Mutations in a nanobody designed against an HPF/RaiA family protein

The target is an HPF/RaiA family ribosome-associated protein from an Acidobacteriota bacterium: MARIHFKREFPADPSLRTAVERSLAQLPEEYSVSISVREGTDDWSVQVVGPVSVVAGRIPVNDQQPEAITRCVGQMIRGLHRS

The starting design is a 123-residue nanobody, numbered sequentially along its chain: QVQLQESGGGLVQAGGSLRLSCAASGRTSSLNRLGWFRQAPGKEREFVTAISIRSGRTNYADSVKGRFTISRDNAKNTAYLQMNSLKPEDTAVYYCAGIIVIRGRYNFEIVYWGQGTQVTVSS

This is the structural model for those sequences.
Amino acid sequence: MARIHFKREFPADPSLRTAVERSLAQLPEEYSVSISVREGTDDWSVQVVGPVSVVAGRIPVNDQQPEAITRCVGQMIRGLHRS
Amino acid sequence: QVQLQESGGGLVQAGGSLRLSCAASGRTSSLNRLGWFRQAPGKEREFVTAISIRSGRTNYADSVKGRFTISRDNAKNTAYLQMNSLKPEDTAVYYCAGIIVIRGRYNFEIVYWGQGTQVTVSS
Repeated sequence: MARIHFKREFPADPSLRTAVERSLAQLPEEYSVSISVREGTDDWSVQVVGPVSVVAGRIPVNDQQPEAITRCVGQMIRGLHRS
Repeated sequence: QVQLQESGGGLVQAGGSLRLSCAASGRTSSLNRLGWFRQAPGKEREFVTAISIRSGRTNYADSVKGRFTISRDNAKNTAYLQMNSLKPEDTAVYYCAGIIVIRGRYNFEIVYWGQGTQVTVSS
């Protein structure tokens, strides 16, 4: 399971963090994920670090549910495999 | 995949100049930007500069503005970093970065890294 790092500005709500962790449970161990809140907009910034590349994306305020993180990370991983 | 190869690093006296090159190969048609990051011992990797392949628009970290210039040769899929007025604090491993921007329901970027080239600026 990938390591997930919640940065300091990310909400401290344990139920939200648990839902995020569950949503990302299927990521391979060689990946790590960092999630933070973008200054000025409250968008979540998602960074996925793999062995040879880094993928960075944003989740806007209107999509801030655990399922949105899973979809975003899934698209990032599929993009890496296809590129 | 995109592969990146840096060259041009070395040892130089403070106040001197170096020119780095970054050649991209592989699936380069999807690249949006080429750029440079650097990592000094004990520090996190930091952004230095990038150039848009299509528009040529550049951006620079404040610490290098006026001293460093990025340019591109699209026919060769190569970016160049001219580093002038070098300071000991510029000492770092410099990594070329190839950046692919994906637009869709979620916007995201994919960054590919080179192996890095050492730049050492002696006082």

The site comprises a target strand (Ser53 to Ile59), a helical face (Ala68 to Arg82) and the loop residues Val52, Pro60, Asp63 and Ser83. The nanobody's CDR3 pairs with the strand through backbone hydrogen bonds and lays side chains against the helix. All structures and binding effects described here are computational predictions, not measurements. Each trial is compared with the working design, the best one up to that point.

In trial 1, E109T/V111T is predicted to improve binding. Both CDR3 positions keep their backbone hydrogen bonds, to target Ala56 and Val54 respectively. Nearby, binder Tyr106 gains a hydrogen bond to target Asp63, and binder Phe108 reaches target Gly79. Threonine favors extended strands and may steady the pairing, although neither mutation is tested alone. Both enter the working design.

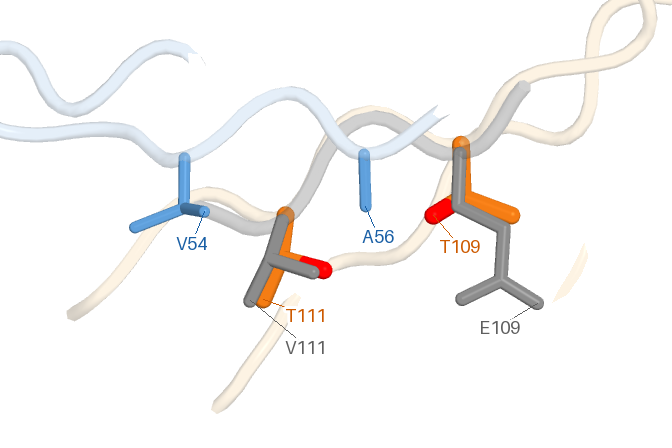
E109T/V111T beside target Val54 and Ala56, with old side chains in gray, new ones in orange and target residues in blue. In every panel, a dashed line is a polar contact in that particular model; some don't hold up in repeat predictions, and the text doesn't count them.

Trial 2, R105Y/N107D, leaves predicted binding essentially unchanged. Tyrosine removes a positive charge close to target Arg71 but only grazes Asp63 and Gln75. Binder residue 107 stays in marginal contact with the target strand. The effects may be small or may cancel, and neither mutation is kept.

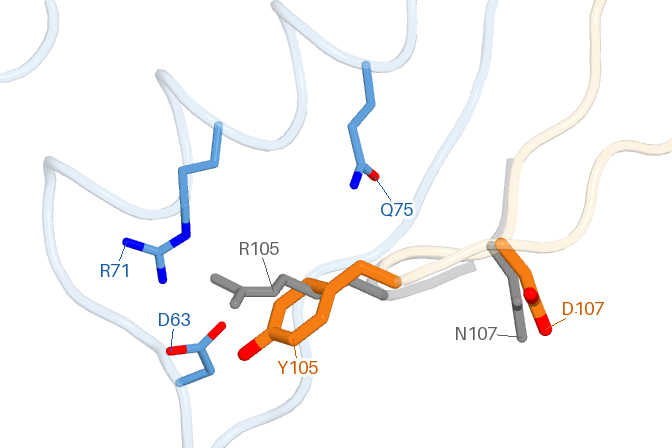
R105Y/N107D with target Asp63, Arg71 and Gln75.

With I102S/Y112P in trial 3, predicted affinity is much lower. Binder Ile102 has only a faint contact with target Gly79 to lose. Binder Tyr112, however, lies against target Ser53 and Leu80 and hydrogen-bonds to Ser83 and the Leu80 backbone, whereas proline merely brushes Val52 and Ser53. Losing these contacts is the likelier cause, and proline may also distort the paired strand.

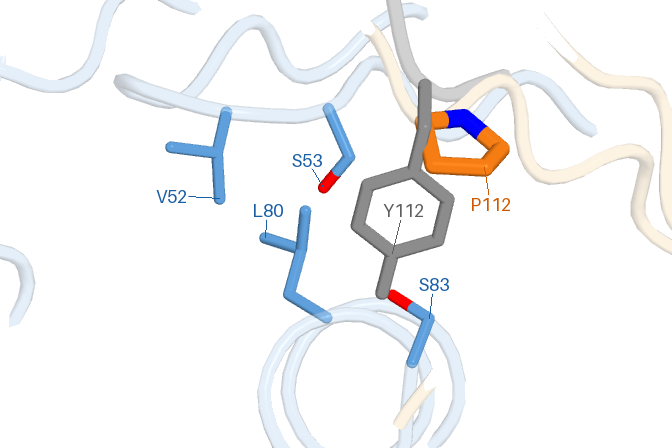
Y112P with target Val52, Ser53, Leu80 and Ser83.

Trial 4 introduces F108L/I110W, which is predicted to impair binding severely. In the working design, binder Phe108 and Ile110 cover a largely hydrophobic patch between strand and helix, formed by target Val55, Gln75, Met76, Gly79 and Leu80. The variant cannot be placed reliably on the target. Leucine may underfill the patch, tryptophan may crowd it, or both.

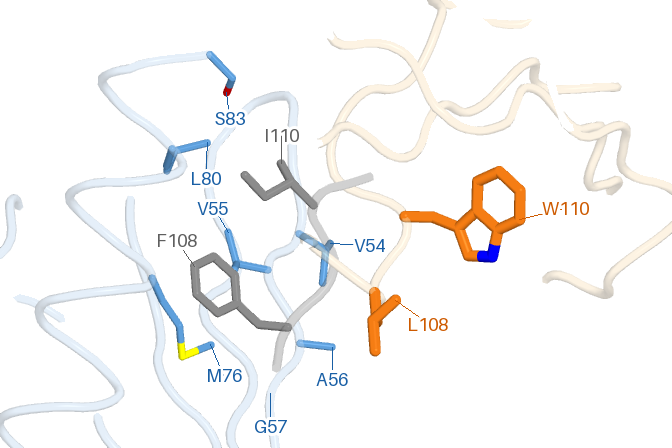
F108L/I110W laid onto the earlier design's pose, with target Val54 to Gly57, Met76, Leu80 and Ser83.

The trial 5 variant, Y106V/T109A, is expected to be a far weaker binder. Binder Tyr106 nestles among target Ile59, Pro60, Asp63, Ala68, Arg71 and Cys72, hydrogen-bonding to Asp63 and Arg71. Valine has neither its reach nor its hydroxyl, and alanine favors strands less than threonine does. No dependable binding arrangement emerges, so these explanations are inferred from the working design.

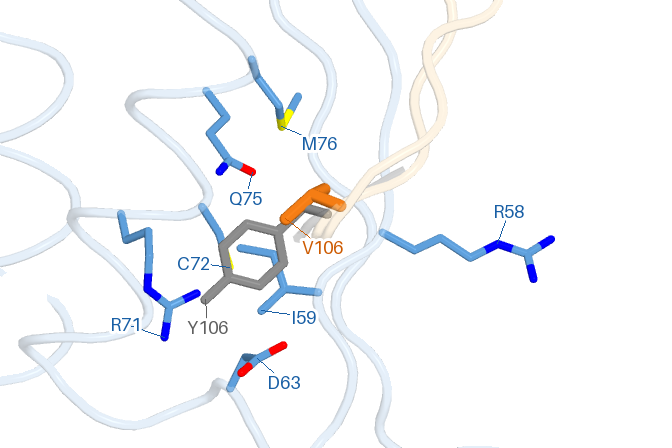
Y106V with target Arg58, Ile59, Asp63, Arg71, Cys72, Gln75 and Met76.

In trial 6, R27K/G104A raises predicted affinity. In CDR1, lysine retains arginine's contact with target Ser83 and adds a hydrogen bond to the backbone of Arg82. Binder Ala104 lightly touches target Gln75, which also gains a hydrogen bond with the backbone of binder Tyr106. The new bonds, or a stiffer CDR3 once glycine is replaced, could account for the gain. Both mutations are carried forward.

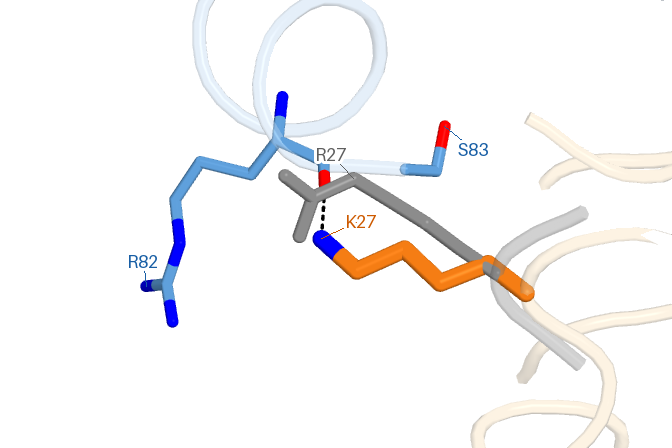
R27K with target Arg82 and Ser83.

Y106K/F108L, in trial 7, is predicted to be very harmful. It removes two aromatic rings, one bound near target Asp63 and Cys72 and the other over Val55 and Met76, and the modelled placement again becomes unreliable. Lysine could in principle pair with Asp63, but it lacks a flat packing surface and would bring positive charge toward Arg71.

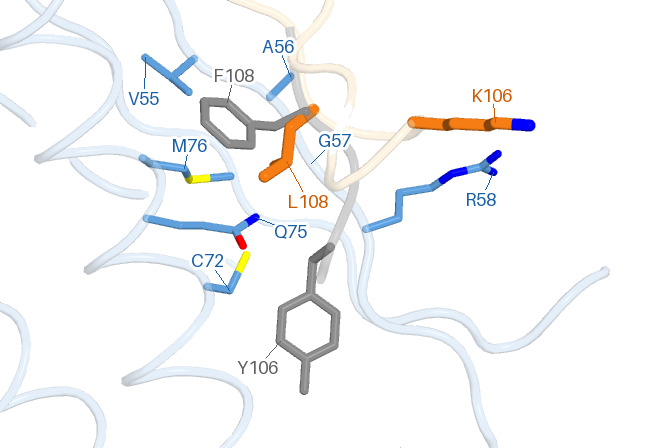
Y106K/F108L laid onto the earlier design's pose, with target Val55 to Arg58, Cys72, Gln75 and Met76.

For N107H/T111W in trial 8, predicted binding is greatly reduced. Histidine, like asparagine, only skims the target strand. Tryptophan keeps the backbone hydrogen bond to target Val54 and adds packing against it. The contacts do not explain the loss.

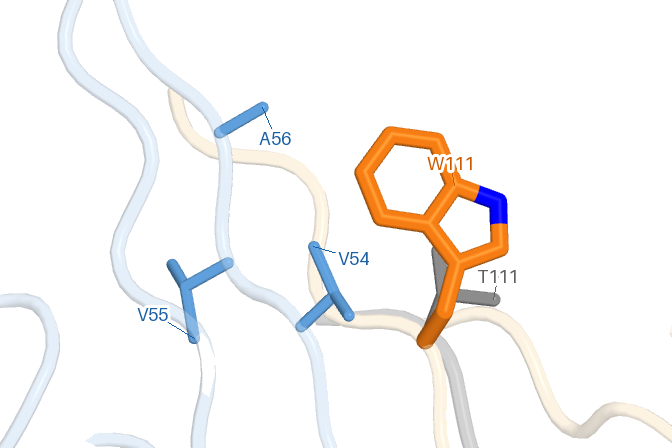
T111W with target Val54, Val55 and Ala56.

Trial 9, T109N/T111E, also gives much lower predicted affinity. The backbone bonds to target Ala56 and Val54 persist and glutamate rests against Val54, but binder Ile110 loses contact with target Leu80. Both new residues favor strands less than threonine does, which may unsettle this segment.

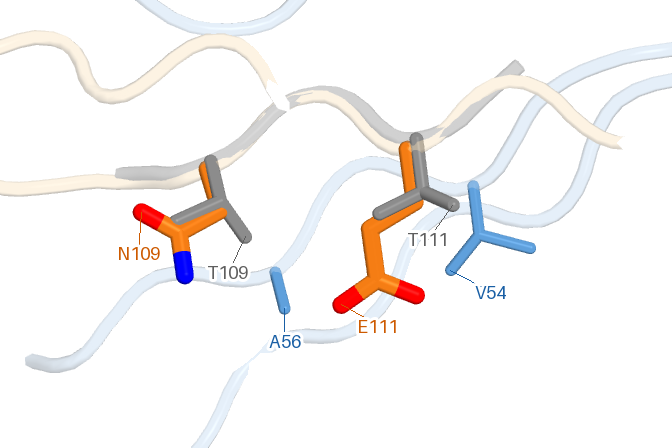
T109N/T111E with target Val54 and Ala56.

The L34M/R105Y variant of trial 10 is expected to be a stronger binder. Binder residue 34, in CDR1, has no persistent target contact before or after. Binder Arg105 forms a salt bridge with target Asp63 but presses against the like-charged Arg71. Tyrosine gives up the salt bridge, keeps the packing and hydrogen-bonds to Arg71, plausibly a better match. It makes no such contacts in trial 2, so any benefit may depend on the surrounding sequence, and Met34 may contribute indirectly. Both mutations join the working design.

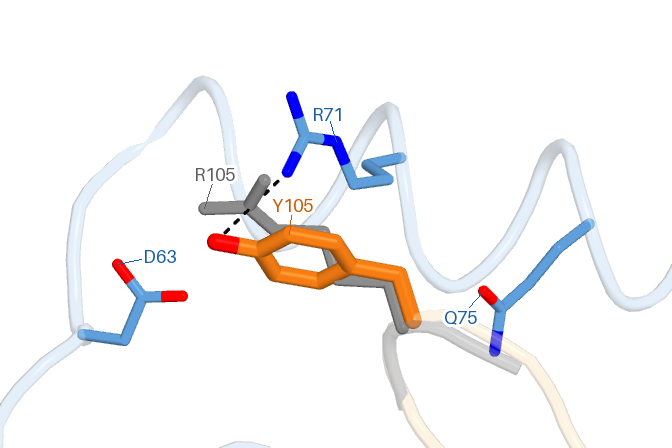
R105Y with target Asp63, Arg71 and Gln75.

In trial 11, A104G/Y105R is predicted to impair binding sharply. Glycine loses the light contact with target Gln75. Arginine recovers the salt bridge to target Asp63, along with its unfavorable proximity to Arg71. Binder Tyr106 gains a hydrogen bond to Arg71 but loses its packing on target Ala68. Charge repulsion and a looser loop may both contribute.

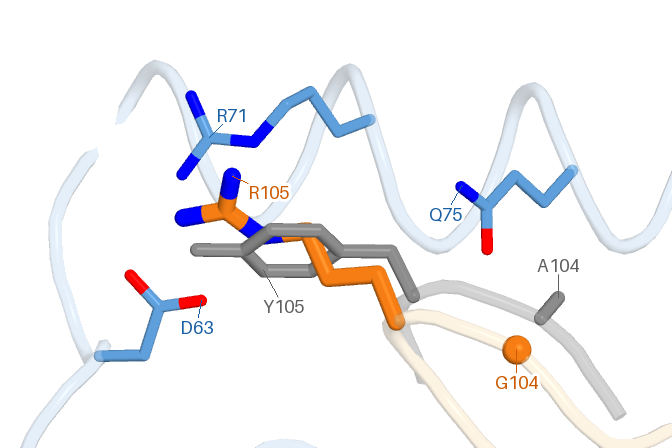
A104G/Y105R with target Asp63, Arg71 and Gln75.

Predicted affinity is lower with K27M/Y112V in trial 12. Methionine cannot donate lysine's hydrogen bond to the backbone of target Arg82. Valine loses tyrosine's packing on target Ser53 and Ser83 and its hydrogen bond to Ser83. Either loss could weaken this end of the interface.

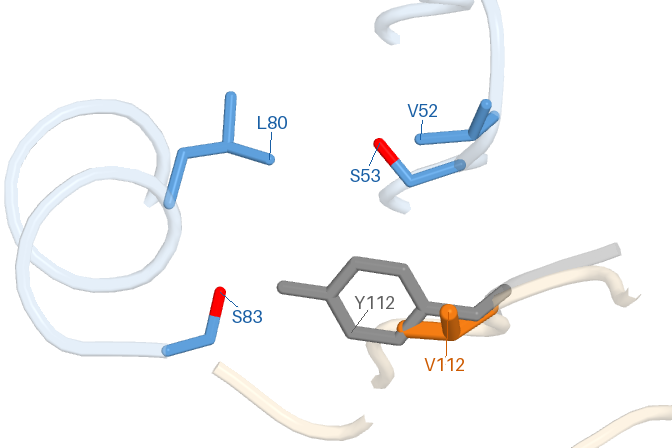
Y112V with target Val52, Ser53, Leu80 and Ser83.

Trial 13, S30L/Y105R, reduces predicted binding. In CDR1, leucine adds a contact with target Ser83 that serine lacks. Binder Arg105 again pairs with target Asp63 while sitting against Arg71, and that repulsion may outweigh the added contacts.

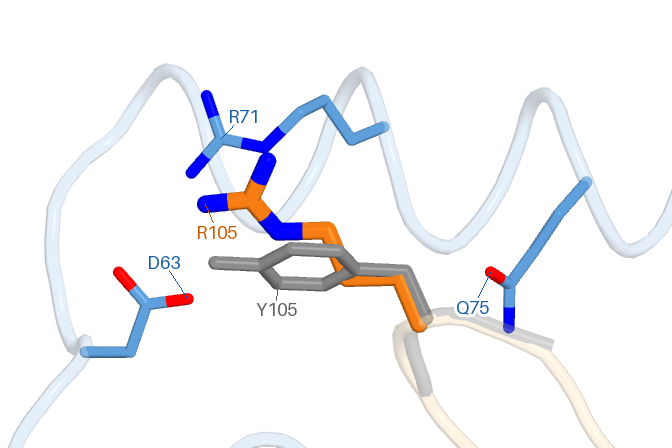
Y105R with target Asp63, Arg71 and Gln75.

K27R/T109S, in trial 14, is predicted to be harmful. Arginine touches target Ser83 but lacks lysine's bond to the Arg82 backbone. Serine preserves the backbone bond to target Ala56, though without threonine's strand-favoring branch. Even chemically conservative mutations can therefore carry a predicted cost.

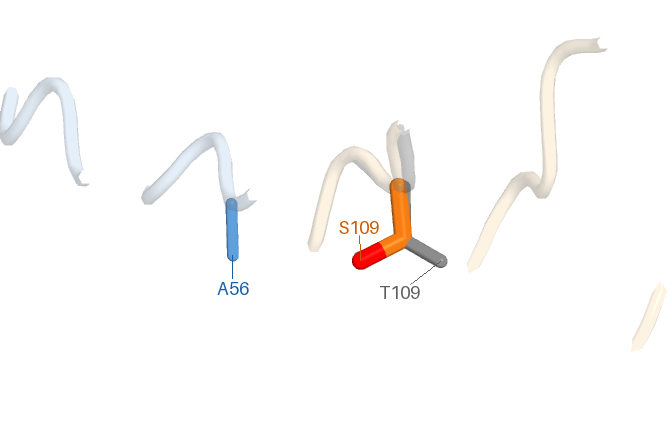
T109S with target Ala56.

In trial 15, Y105R/F108Y is expected to give a weaker binder. Arginine again brings its charge close to target Arg71. Binder Tyr108 retains packing on target Val55, Gln75 and Met76, but both it and binder Ile110 lose contact with Gly79, suggesting a poorer fit against the helix.

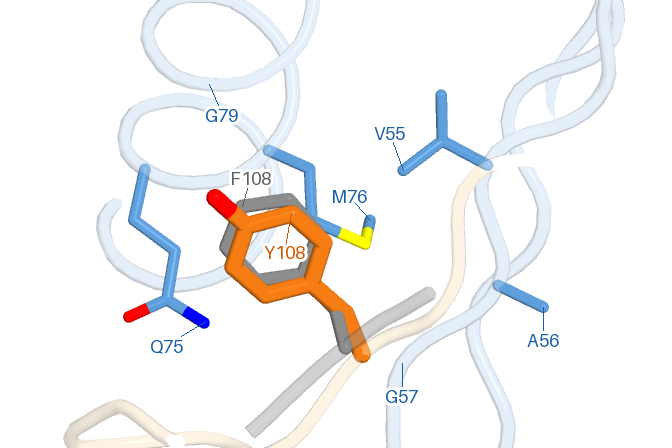
F108Y with target Val55 to Gly57, Gln75, Met76 and Gly79.

With N107S/F108Y in trial 16, predicted binding is reduced. Serine, like asparagine, makes only marginal contact. Binder Tyr108 now keeps all of phenylalanine's packing partners and hydrogen-bonds to the backbone of target Gln75, yet binder Ile110 loses contact with target Leu80. In both Tyr108 variants, the added hydroxyl may disturb the neighboring hydrophobic packing.

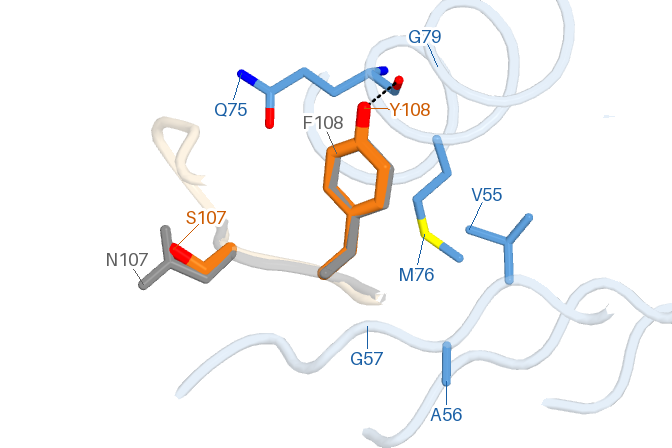
N107S/F108Y with target Val55 to Gly57, Gln75, Met76 and Gly79.

The best design overall comes from trial 10 and carries R27K/L34M/G104A/R105Y/E109T/V111T. Its interface is modelled with confidence, and its predicted affinity is much higher than that of the starting design. Its sequence is: QVQLQESGGGLVQAGGSLRLSCAASGKTSSLNRMGWFRQAPGKEREFVTAISIRSGRTNYADSVKGRFTISRDNAKNTAYLQMNSLKPEDTAVYYCAGIIVIRAYYNFTITYWGQGTQVTVSS

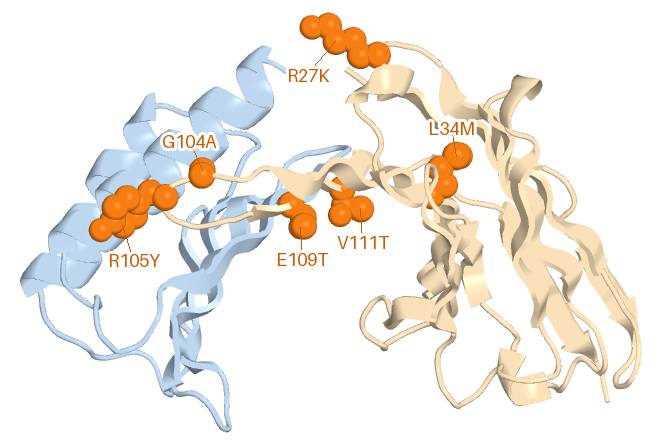
The final complex, with the target in pale blue, the binder in pale orange and side chains that differ from the start as orange spheres.

For this target, the predictions favor a CDR3 that pairs with the exposed strand at Val54 and Ala56, with threonine at binder positions 109 and 111, while filling the space between strand and helix. Binder position 106 favors tyrosine, which both packs in the pocket around target Pro60, Ala68 and Cys72 and hydrogen-bonds to Asp63. Binder Phe108 and Ile110 suit the hydrophobic patch around target Val55, Met76, Gly79 and Leu80. At the edges, the favored binder residues are Tyr112 against target Ser53 and Ser83, Lys27 bonding to the Arg82 backbone, and an uncharged Tyr105 beside Arg71, with Ala104 before it.

Because mutations are tested in pairs, these single-position preferences remain inferences. The predictions argue against losing the aromatic rings at binder positions 106, 108 and 112, adding a hydroxyl at 108 or bulk at 110, replacing either threonine, and placing positive charge next to target Arg71, even in exchange for a salt bridge.